# Nanobody design against a Vescimonas glycine reductase complex protein

Target, a glycine reductase complex protein from Vescimonas (possibly one domain of it): MYLIVTNNPMAAKEFAGQGEVRLYPEDTYREILVRARDLVYIGHRLCNHPLYGSLRPHETPYRTVVLSDRPQTPDEEECLIMSEAITRIDTFTPPDRAKMPQRILEDYQMIDCSLVRNTFAF

Starting binder, a 122-residue nanobody (VHH): QVQLAESGGGLVQAGGSLRLSCAASGRSFFIDAMGWFRQAPGKERDFVAGIERALGSTYYADSVKGRFTITRDNYKNTLYLQMDSLKPEDTAVYYCKGRIFNSDTLEEYDVWGQGTLVTVSS

Co-folded model of the target and the binder:
Amino acid sequence: MYLIVTNNPMAAKEFAGQGEVRLYPEDTYREILVRARDLVYIGHRLCNHPLYGSLRPHETPYRTVVLSDRPQTPDEEECLIMSEAITRIDTFTPPDRAKMPQRILEDYQMIDCSLVRNTFAF
Amino acid sequence: QVQLAESGGGLVQAGGSLRLSCAASGRSFFIDAMGWFRQAPGKERDFVAGIERALGSTYYADSVKGRFTITRDNYKNTLYLQMDSLKPEDTAVYYCKGRIFNSDTLEEYDVWGQGTLVTVSS
């Protein structure tokens, strides 16, 4: 089972069967990364890279981070991954959700879900 | 860069068991998916089993379903393949493959291990 931290209501609905979903619909992408970082800092394992995907981080307002459901000994490399991801995202101007049409927001929600599903391609 | 190292190959009697390991090492990397492939003499490299990191979905070639079990220790960046009820047809060089996300470049690429020989005698 997983702990899923997201600002994407579509992901919260789709992945409810995978574990505990913590939905923060008013959070920015960055705020989701900060919440996930704090969980990694106390020992939750990072299951997907916070910047993973075919889209540049600055194009989407949505992100879903998948973590282990229980904390263990904190992993120094995963802590660094989270801190560096936040530093990277801070180099971009975030998208303004208030200026985006609802259809475009829903498209980004669908893309975020597809990145979590991770198609196995060997 | 990232390196994958297989171990655990050897000679085993038909009906026996073997456990392969694949350890990942390197800097600034995240493993999105890992898998096992095999190449018998005179044949192409064939998929055996795979596991995704985010939701841990597993996939098996039909020829190994119910006999082989893939597992992953994300904490140690180690992939395992438990091979039970081995048959002479399982004789091959077994390769570990990883799909890597580089945290520094945000690029994805595939990495192969050197291979480990499994011989199943009748």

Numbering is sequential along each chain and follows no antibody scheme. Nothing here is measured: every structure and outcome is computed.

At the start, binder F30 in CDR1 lies along the target's L46–H49 loop, while L55 in CDR2 covers target Y2, F15 and V116. CDR3 reaches target H49, L51, Y52 and the helical R88. The target's terminal F122 rests against binder A33, K97 and the framework residues F37 and F47.

Each step is compared with the baseline, the best design so far. Changes are always in the binder, and target residues are marked as such.

## 1. F29L/F101I/D104G/L106Q

Note re F29L/F101I/D104G/L106Q: weakens predicted affinity. The variant has no reliable placement, so its new contacts are unknown. In the baseline's CDR3, F101 lies against target H49 and Y52, L106 meets target L51 and R88, and the D104 backbone hydrogen-bonds to that arginine. F29 makes no lasting contact. Giving up an aromatic ring and a leucine may cost nonpolar contact, but no single change can be blamed.

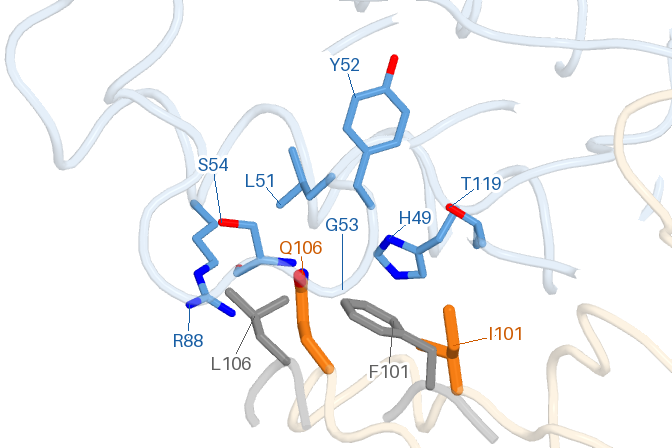
L106Q and F101I near target H49, L51, Y52 and R88, with old side chains gray, new ones orange and target residues blue. The close-ups each come from a single predicted structure, whose polar contacts are dashed; some don't hold up in repeat predictions, and the text doesn't count them.

## 2. L55K/G56P/Y59S/F101Y

The L55K/G56P/Y59S/F101Y variant is a drop, predicted to bind much worse. It fails to dock convincingly. Lysine puts a charge where L55 covered target Y2, F15 and V116, and proline restricts the neighboring CDR2 backbone. Either could be costly. Y59 only grazed target F120, and the effect of the added hydroxyl at 101 cannot be separated out.

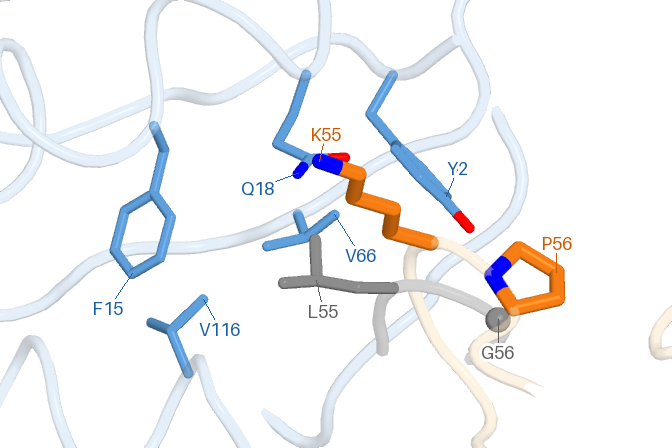
L55K and G56P laid onto the baseline pose, near target Y2, F15 and V116.

## 3. E52Y/G56N

Carrying E52Y/G56N, the binder is probably no different in strength from the baseline. In CDR2, E52 touched target N118 and hydrogen-bonded to the target F120 backbone. The tyrosine instead lies against target A121 and F122, bonding to the latter's backbone, while N56 holds no contact. The binder shifts: F30 gains target I81, and L55 trades target F15 and V116 for S68. Gains and losses seem to cancel, and the baseline stays.

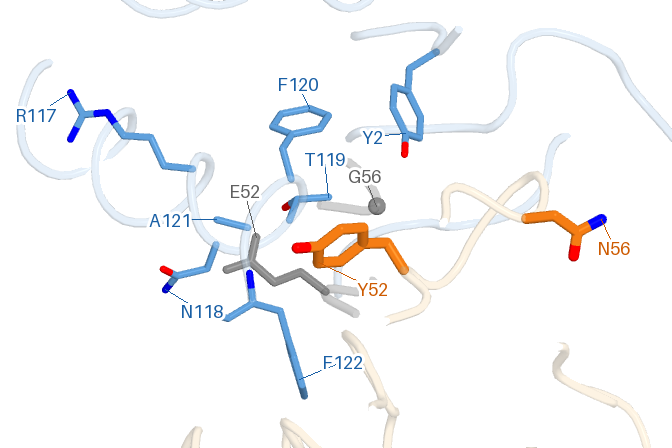
E52Y and G56N beside target Y2 and the R117–F122 tail.

## 4. G26R/R99L

The short version for G26R/R99L: likely worse binding. No dependable pose emerges. Leucine cannot make the hydrogen bond that R99 in CDR3 gave to the target A121 backbone. G26 in CDR1 had no persistent contact, though replacing a glycine can alter a loop's shape.

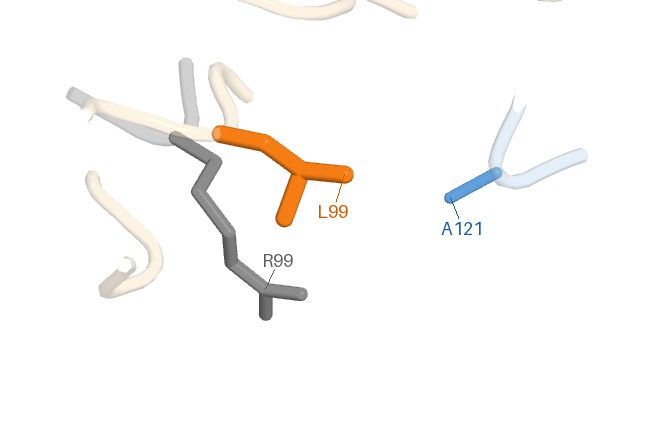
R99L beside target A121.

## 5. L55I/L106Q

Affinity check on L55I/L106Q: the predicted flag is sharply down. The model cannot settle on a binding mode. Isoleucine stays hydrophobic but branches nearer the backbone, so it may fit target Y2, F15 and V116 differently. Glutamine again puts a polar group at the position facing target L51.

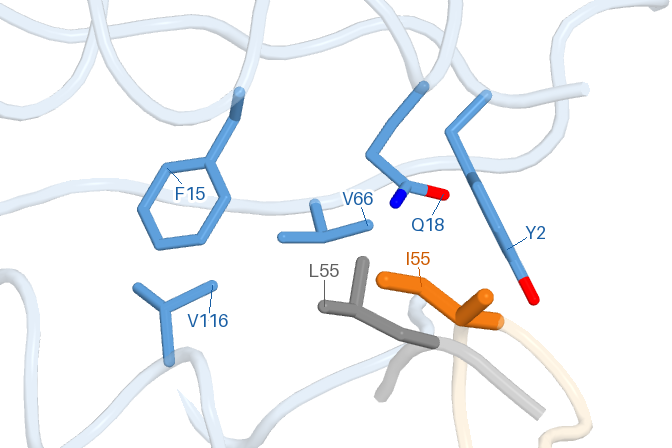
L55I laid onto the baseline pose, near target Y2, F15 and V116.

## 6. G56Y/E108L

Note re G56Y/E108L: lowers modelled affinity. The placement is too uncertain to read. E108 in CDR3 lay against target Y52 and hydrogen-bonded to it, a bond leucine's side chain cannot make. Tyrosine also adds bulk where G56 just brushed target Y2.

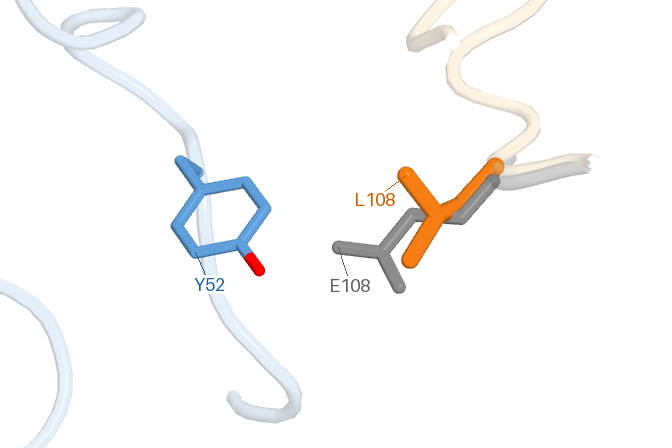
E108L laid onto the baseline pose, beside target Y52.

## 7. D32N/E52Q

The D32N/E52Q variant is a keeper, predicted to bind better, and becomes the baseline. Both acids turn into neutral amides. N32 in CDR1 gives up the contact D32 had with target Y52. Q52 lies against target F120 and hydrogen-bonds to the backbone of target T119 and A121, plausibly helped by an amide's ability to donate as well as accept.

The pose moves too. F30 exchanges target C47 for I81, A54 gains target Y2 and C47, and L55 leaves target F15. Neither change can be credited alone.

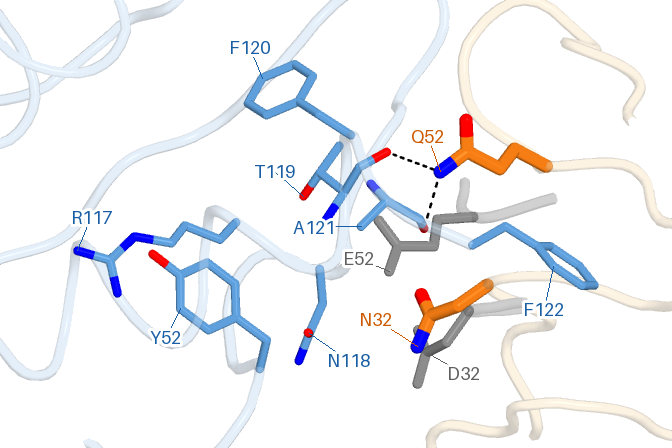
E52Q and D32N with target Y52 and the R117–F122 tail.

## 8. A33R/R53K

Carrying A33R/R53K, the binder is probably stronger than the baseline, and both changes are carried forward. R33 in CDR1 keeps alanine's contact with target F122 and adds a hydrogen bond to the target T119 backbone, while Q52 loses its own bond there. Arginine's long stem and donor-rich tip look well suited to this tail.

In CDR2, R53 had a salt bridge to target E78 and a bond to the target L46 backbone, but sat near the like-charged target R45. K53 gives up all of this and only skims target E78. F30 regains target C47, and N32 now bonds to that residue's backbone.

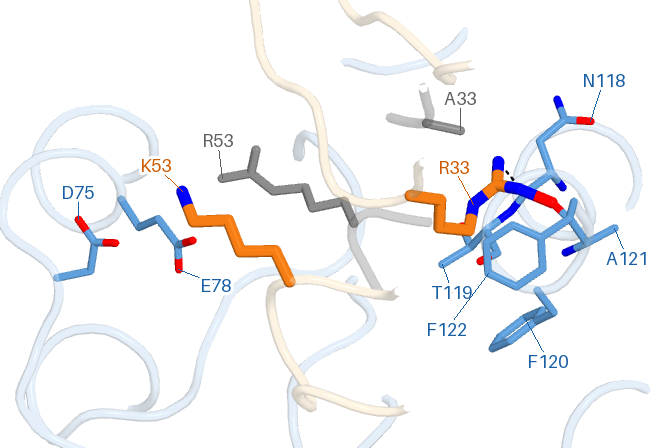
A33R and R53K with target E78, T119 and F122.

## 9. F30M/G50S

The short version for F30M/G50S: likely much worse binding. F30 spanned target L46–H49 and I81, whereas methionine keeps only L46 and H49. A flexible chain probably covers this surface less well than a flat ring. S50 in CDR2 meets target F122, but F47 loses it, and N32 lets go of target C47. New bonds from R99 to the target's tail apparently do not compensate.

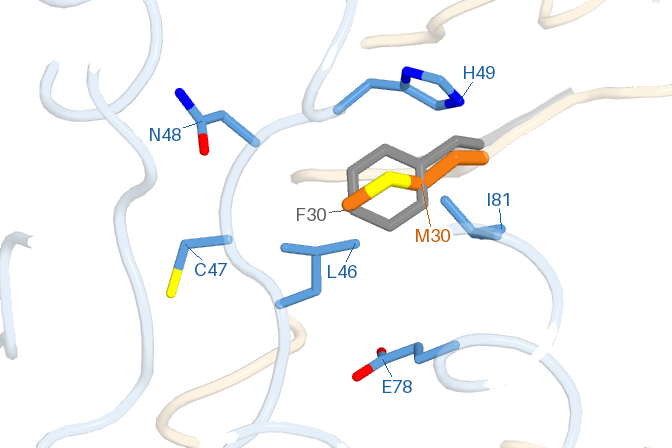
F30M against target L46–H49, E78 and I81.

## 10. F30M/L55V/Y59F/S103T

Affinity check on F30M/L55V/Y59F/S103T: the predicted flag is down. M30 misses target C47 and I81. In this baseline L55 rests on target M1, Y2 and S68, and the shorter valine loses M1. T103 lacks the backbone bond S103 made to target R88, and Q52 loses its hydrogen bond to target Y2. F59 preserves tyrosine's contact with target F122, so the cost more likely lies among the other changes.

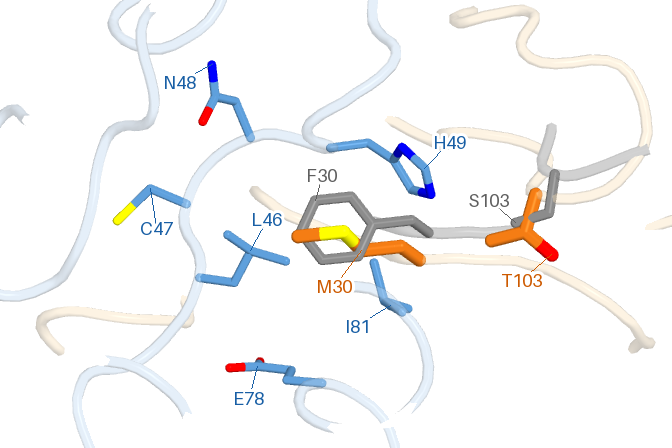
F30M and S103T with target L46–H49 and I81.

## 11. F30Q/R99K

Note re F30Q/R99K: weakens predicted affinity. Polar Q30 holds none of the ring's contacts with the target loop or I81. K99 keeps the positive charge but only brushes target N118, where arginine rested. The emptied patch at 30 is the more obvious suspect.

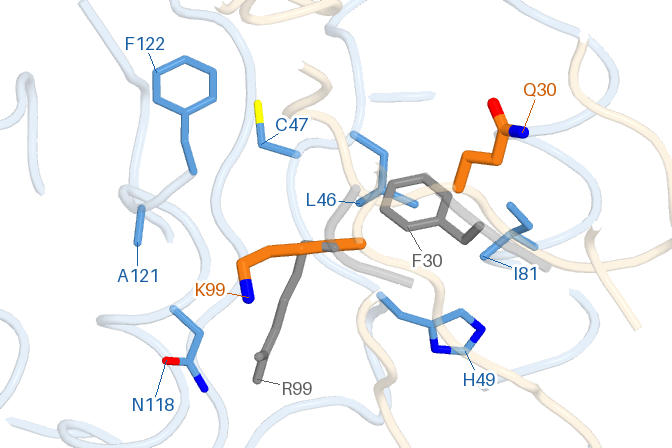
F30Q and R99K with target L46, C47, H49, I81 and N118.

## 12. F30M/M34F

The F30M/M34F variant is a drop, with a large predicted loss of binding. This time M30 keeps no stable contact at all. F34 in CDR1, like the methionine before it, hardly reaches target F122. The bonds from N32 to target C47 and from the A54 backbone to target Q72 also go, suggesting a disturbance beyond position 30.

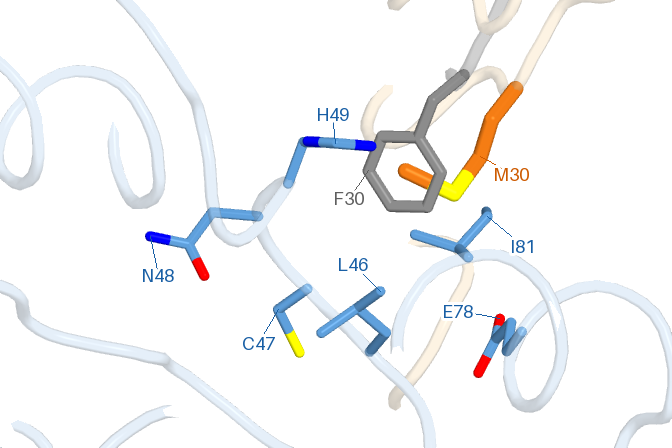
F30M with target L46–H49, E78 and I81.

## 13. R33K/G50L/F101H/S103A

Carrying R33K/G50L/F101H/S103A, the binder is probably weaker than the baseline. K33 still bonds to the backbone of the target's tail. The smaller, more polar H101 keeps target H49 but loses L51 and Y52, and A103 drops the bond to target R88. L50 reaches target F122 while F47 loses it, echoing step 9. The lost aromatic contacts may outweigh the new hydrogen bonds from R99 and L106.

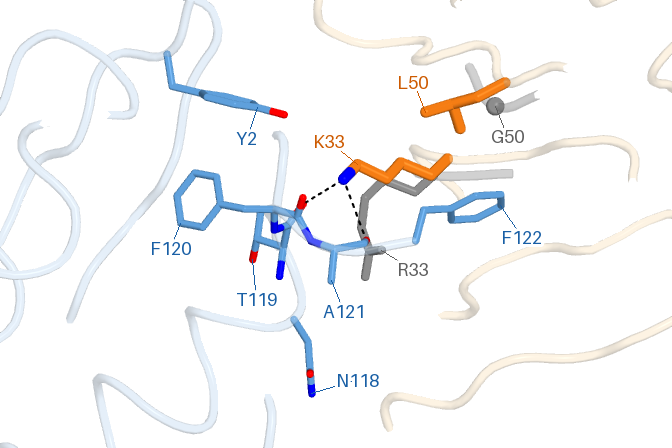
R33K and G50L with target Y2 and the N118–F122 tail.

## 14. G50I/L106S

The short version for G50I/L106S: likely far worse binding. L106 filled a patch formed by target L51, S54, P57 and R88. Serine hydrogen-bonds to target R88 and touches target L55, but is probably too small and polar to replace that coverage. I50 gains target F122, while binder Q52 and L55 lose packing against target Y2 and M1, respectively.

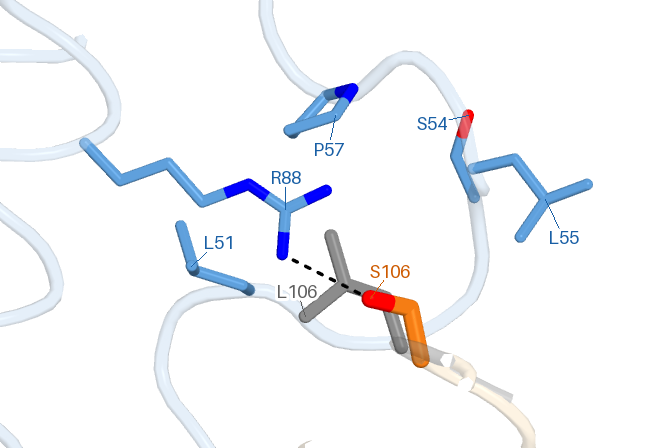
L106S among target L51, S54, L55, P57 and R88.

## 15. L55P/Y59P

Affinity check on L55P/Y59P: the predicted flag is down. P55 leaves target M1, Y2 and S68 and only grazes target Q72. Its neighbor A54 gains target S68 but loses target R45 and the bond to target Q72. P59 still meets target F122. Two prolines may distort CDR2 on top of removing leucine's contacts.

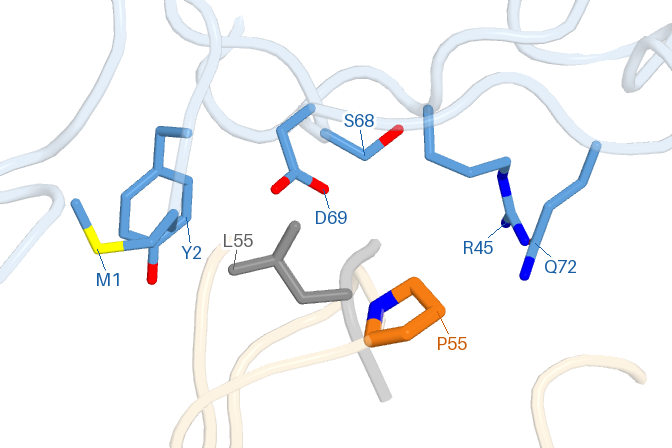
L55P near target M1, Y2, R45, S68 and Q72.

## 16. G50D/S103G

Note re G50D/S103G: reduces computed affinity. D50 puts an acid against target F122, and once more F47 loses that contact. G103 lacks the bond to target R88, and F30 slips off target C47 and N48. R99 gains bonds to the target's tail, as in steps 9 and 13, so those bonds alone do not signal improvement.

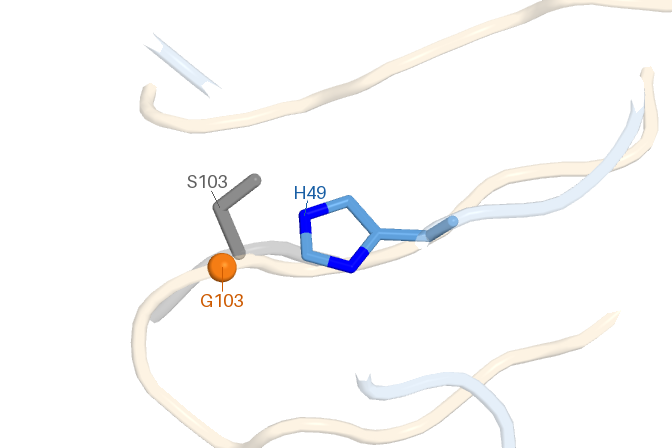
S103G near target H49.

## 17. I51D/L55A

The I51D/L55A variant is a drop, predicted to bind worse. Alanine is too short to do more than brush the site that L55 filled. Position 51 in CDR2 scarcely meets target F122 before or after, so any cost from aspartate is probably indirect. N32 loses target C47, and K53 moves near the like-charged target R45.

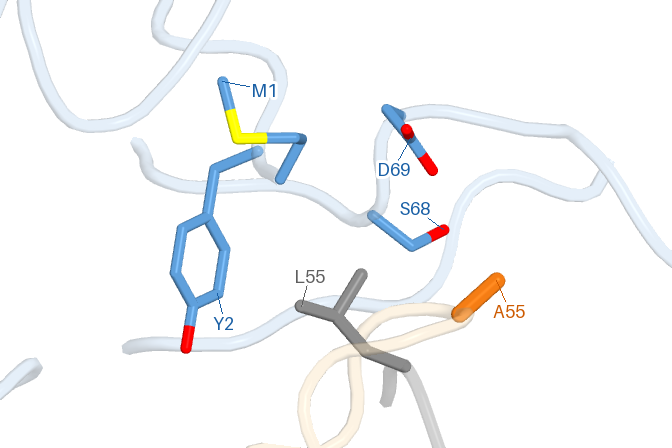
L55A near target M1, Y2, S68 and D69.

## 18. Q52E/I100V/N102D/S103L

Carrying Q52E/I100V/N102D/S103L, the binder is probably much stronger than the baseline, and all four changes are kept. L103 trades serine's backbone bond to target R88 for hydrophobic contact with I81 on a target helix. Leucine may have the reach that threonine, alanine and glycine lacked. E52 hydrogen-bonds to target Y2 just as Q52 did, and positions 100 and 102 in CDR3 make no lasting contact before or after.

R33 adds a bond to the target F120 backbone, while F30 loses target H49 and F101 loses target Y52. L103 is the most visible explanation, but it is not isolated, and the contacts do not fully explain so large a gain.

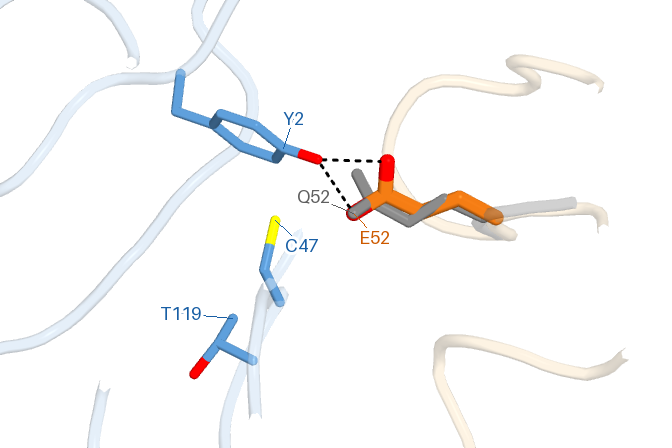
Q52E with target Y2, C47 and T119.

## Final design

The best design is the one from step 18: QVQLAESGGGLVQAGGSLRLSCAASGRSFFINRMGWFRQAPGKERDFVAGIEKALGSTYYADSVKGRFTITRDNYKNTLYLQMDSLKPEDTAVYYCKGRVFDLDTLEEYDVWGQGTLVTVSS

It differs from the start by D32N/A33R/R53K/I100V/N102D/S103L, with position 52 back at glutamate. It is predicted to bind far better than the start, and its interface is modelled with confidence.

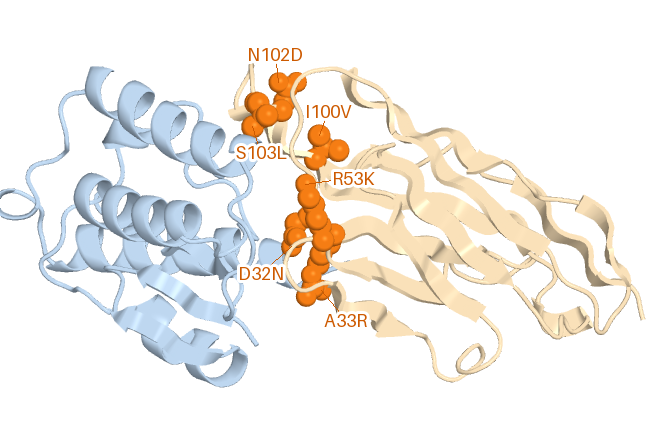
The final complex, with the target pale blue, the binder pale orange and side chains that differ from the start as orange spheres.

## What this target wants

Every step combines changes, so preferences at single positions are inferences. The predictions favor an aromatic ring at binder position 30, over target L46–N48 and I81, and leucine at 55, against target M1, Y2 and S68. In CDR3 they favor F101 and L106 around target L51, with L103 reaching target I81.

At the target's tail, they favor a long hydrogen-bond donor, R33, for the backbone, and F37, F47, Y59 and K97 around target F122. R99 is best left against target N118. At 52, either glutamate or glutamine can bond to target Y2.

The predictions argue against methionine or glutamine at 30, small or polar residues at 106, and every replacement tried at 55 and 101. They also favor keeping glycine at 50: each side chain tried there reaches target F122, usually as F47 loses it, and each belongs to a variant predicted to bind worse.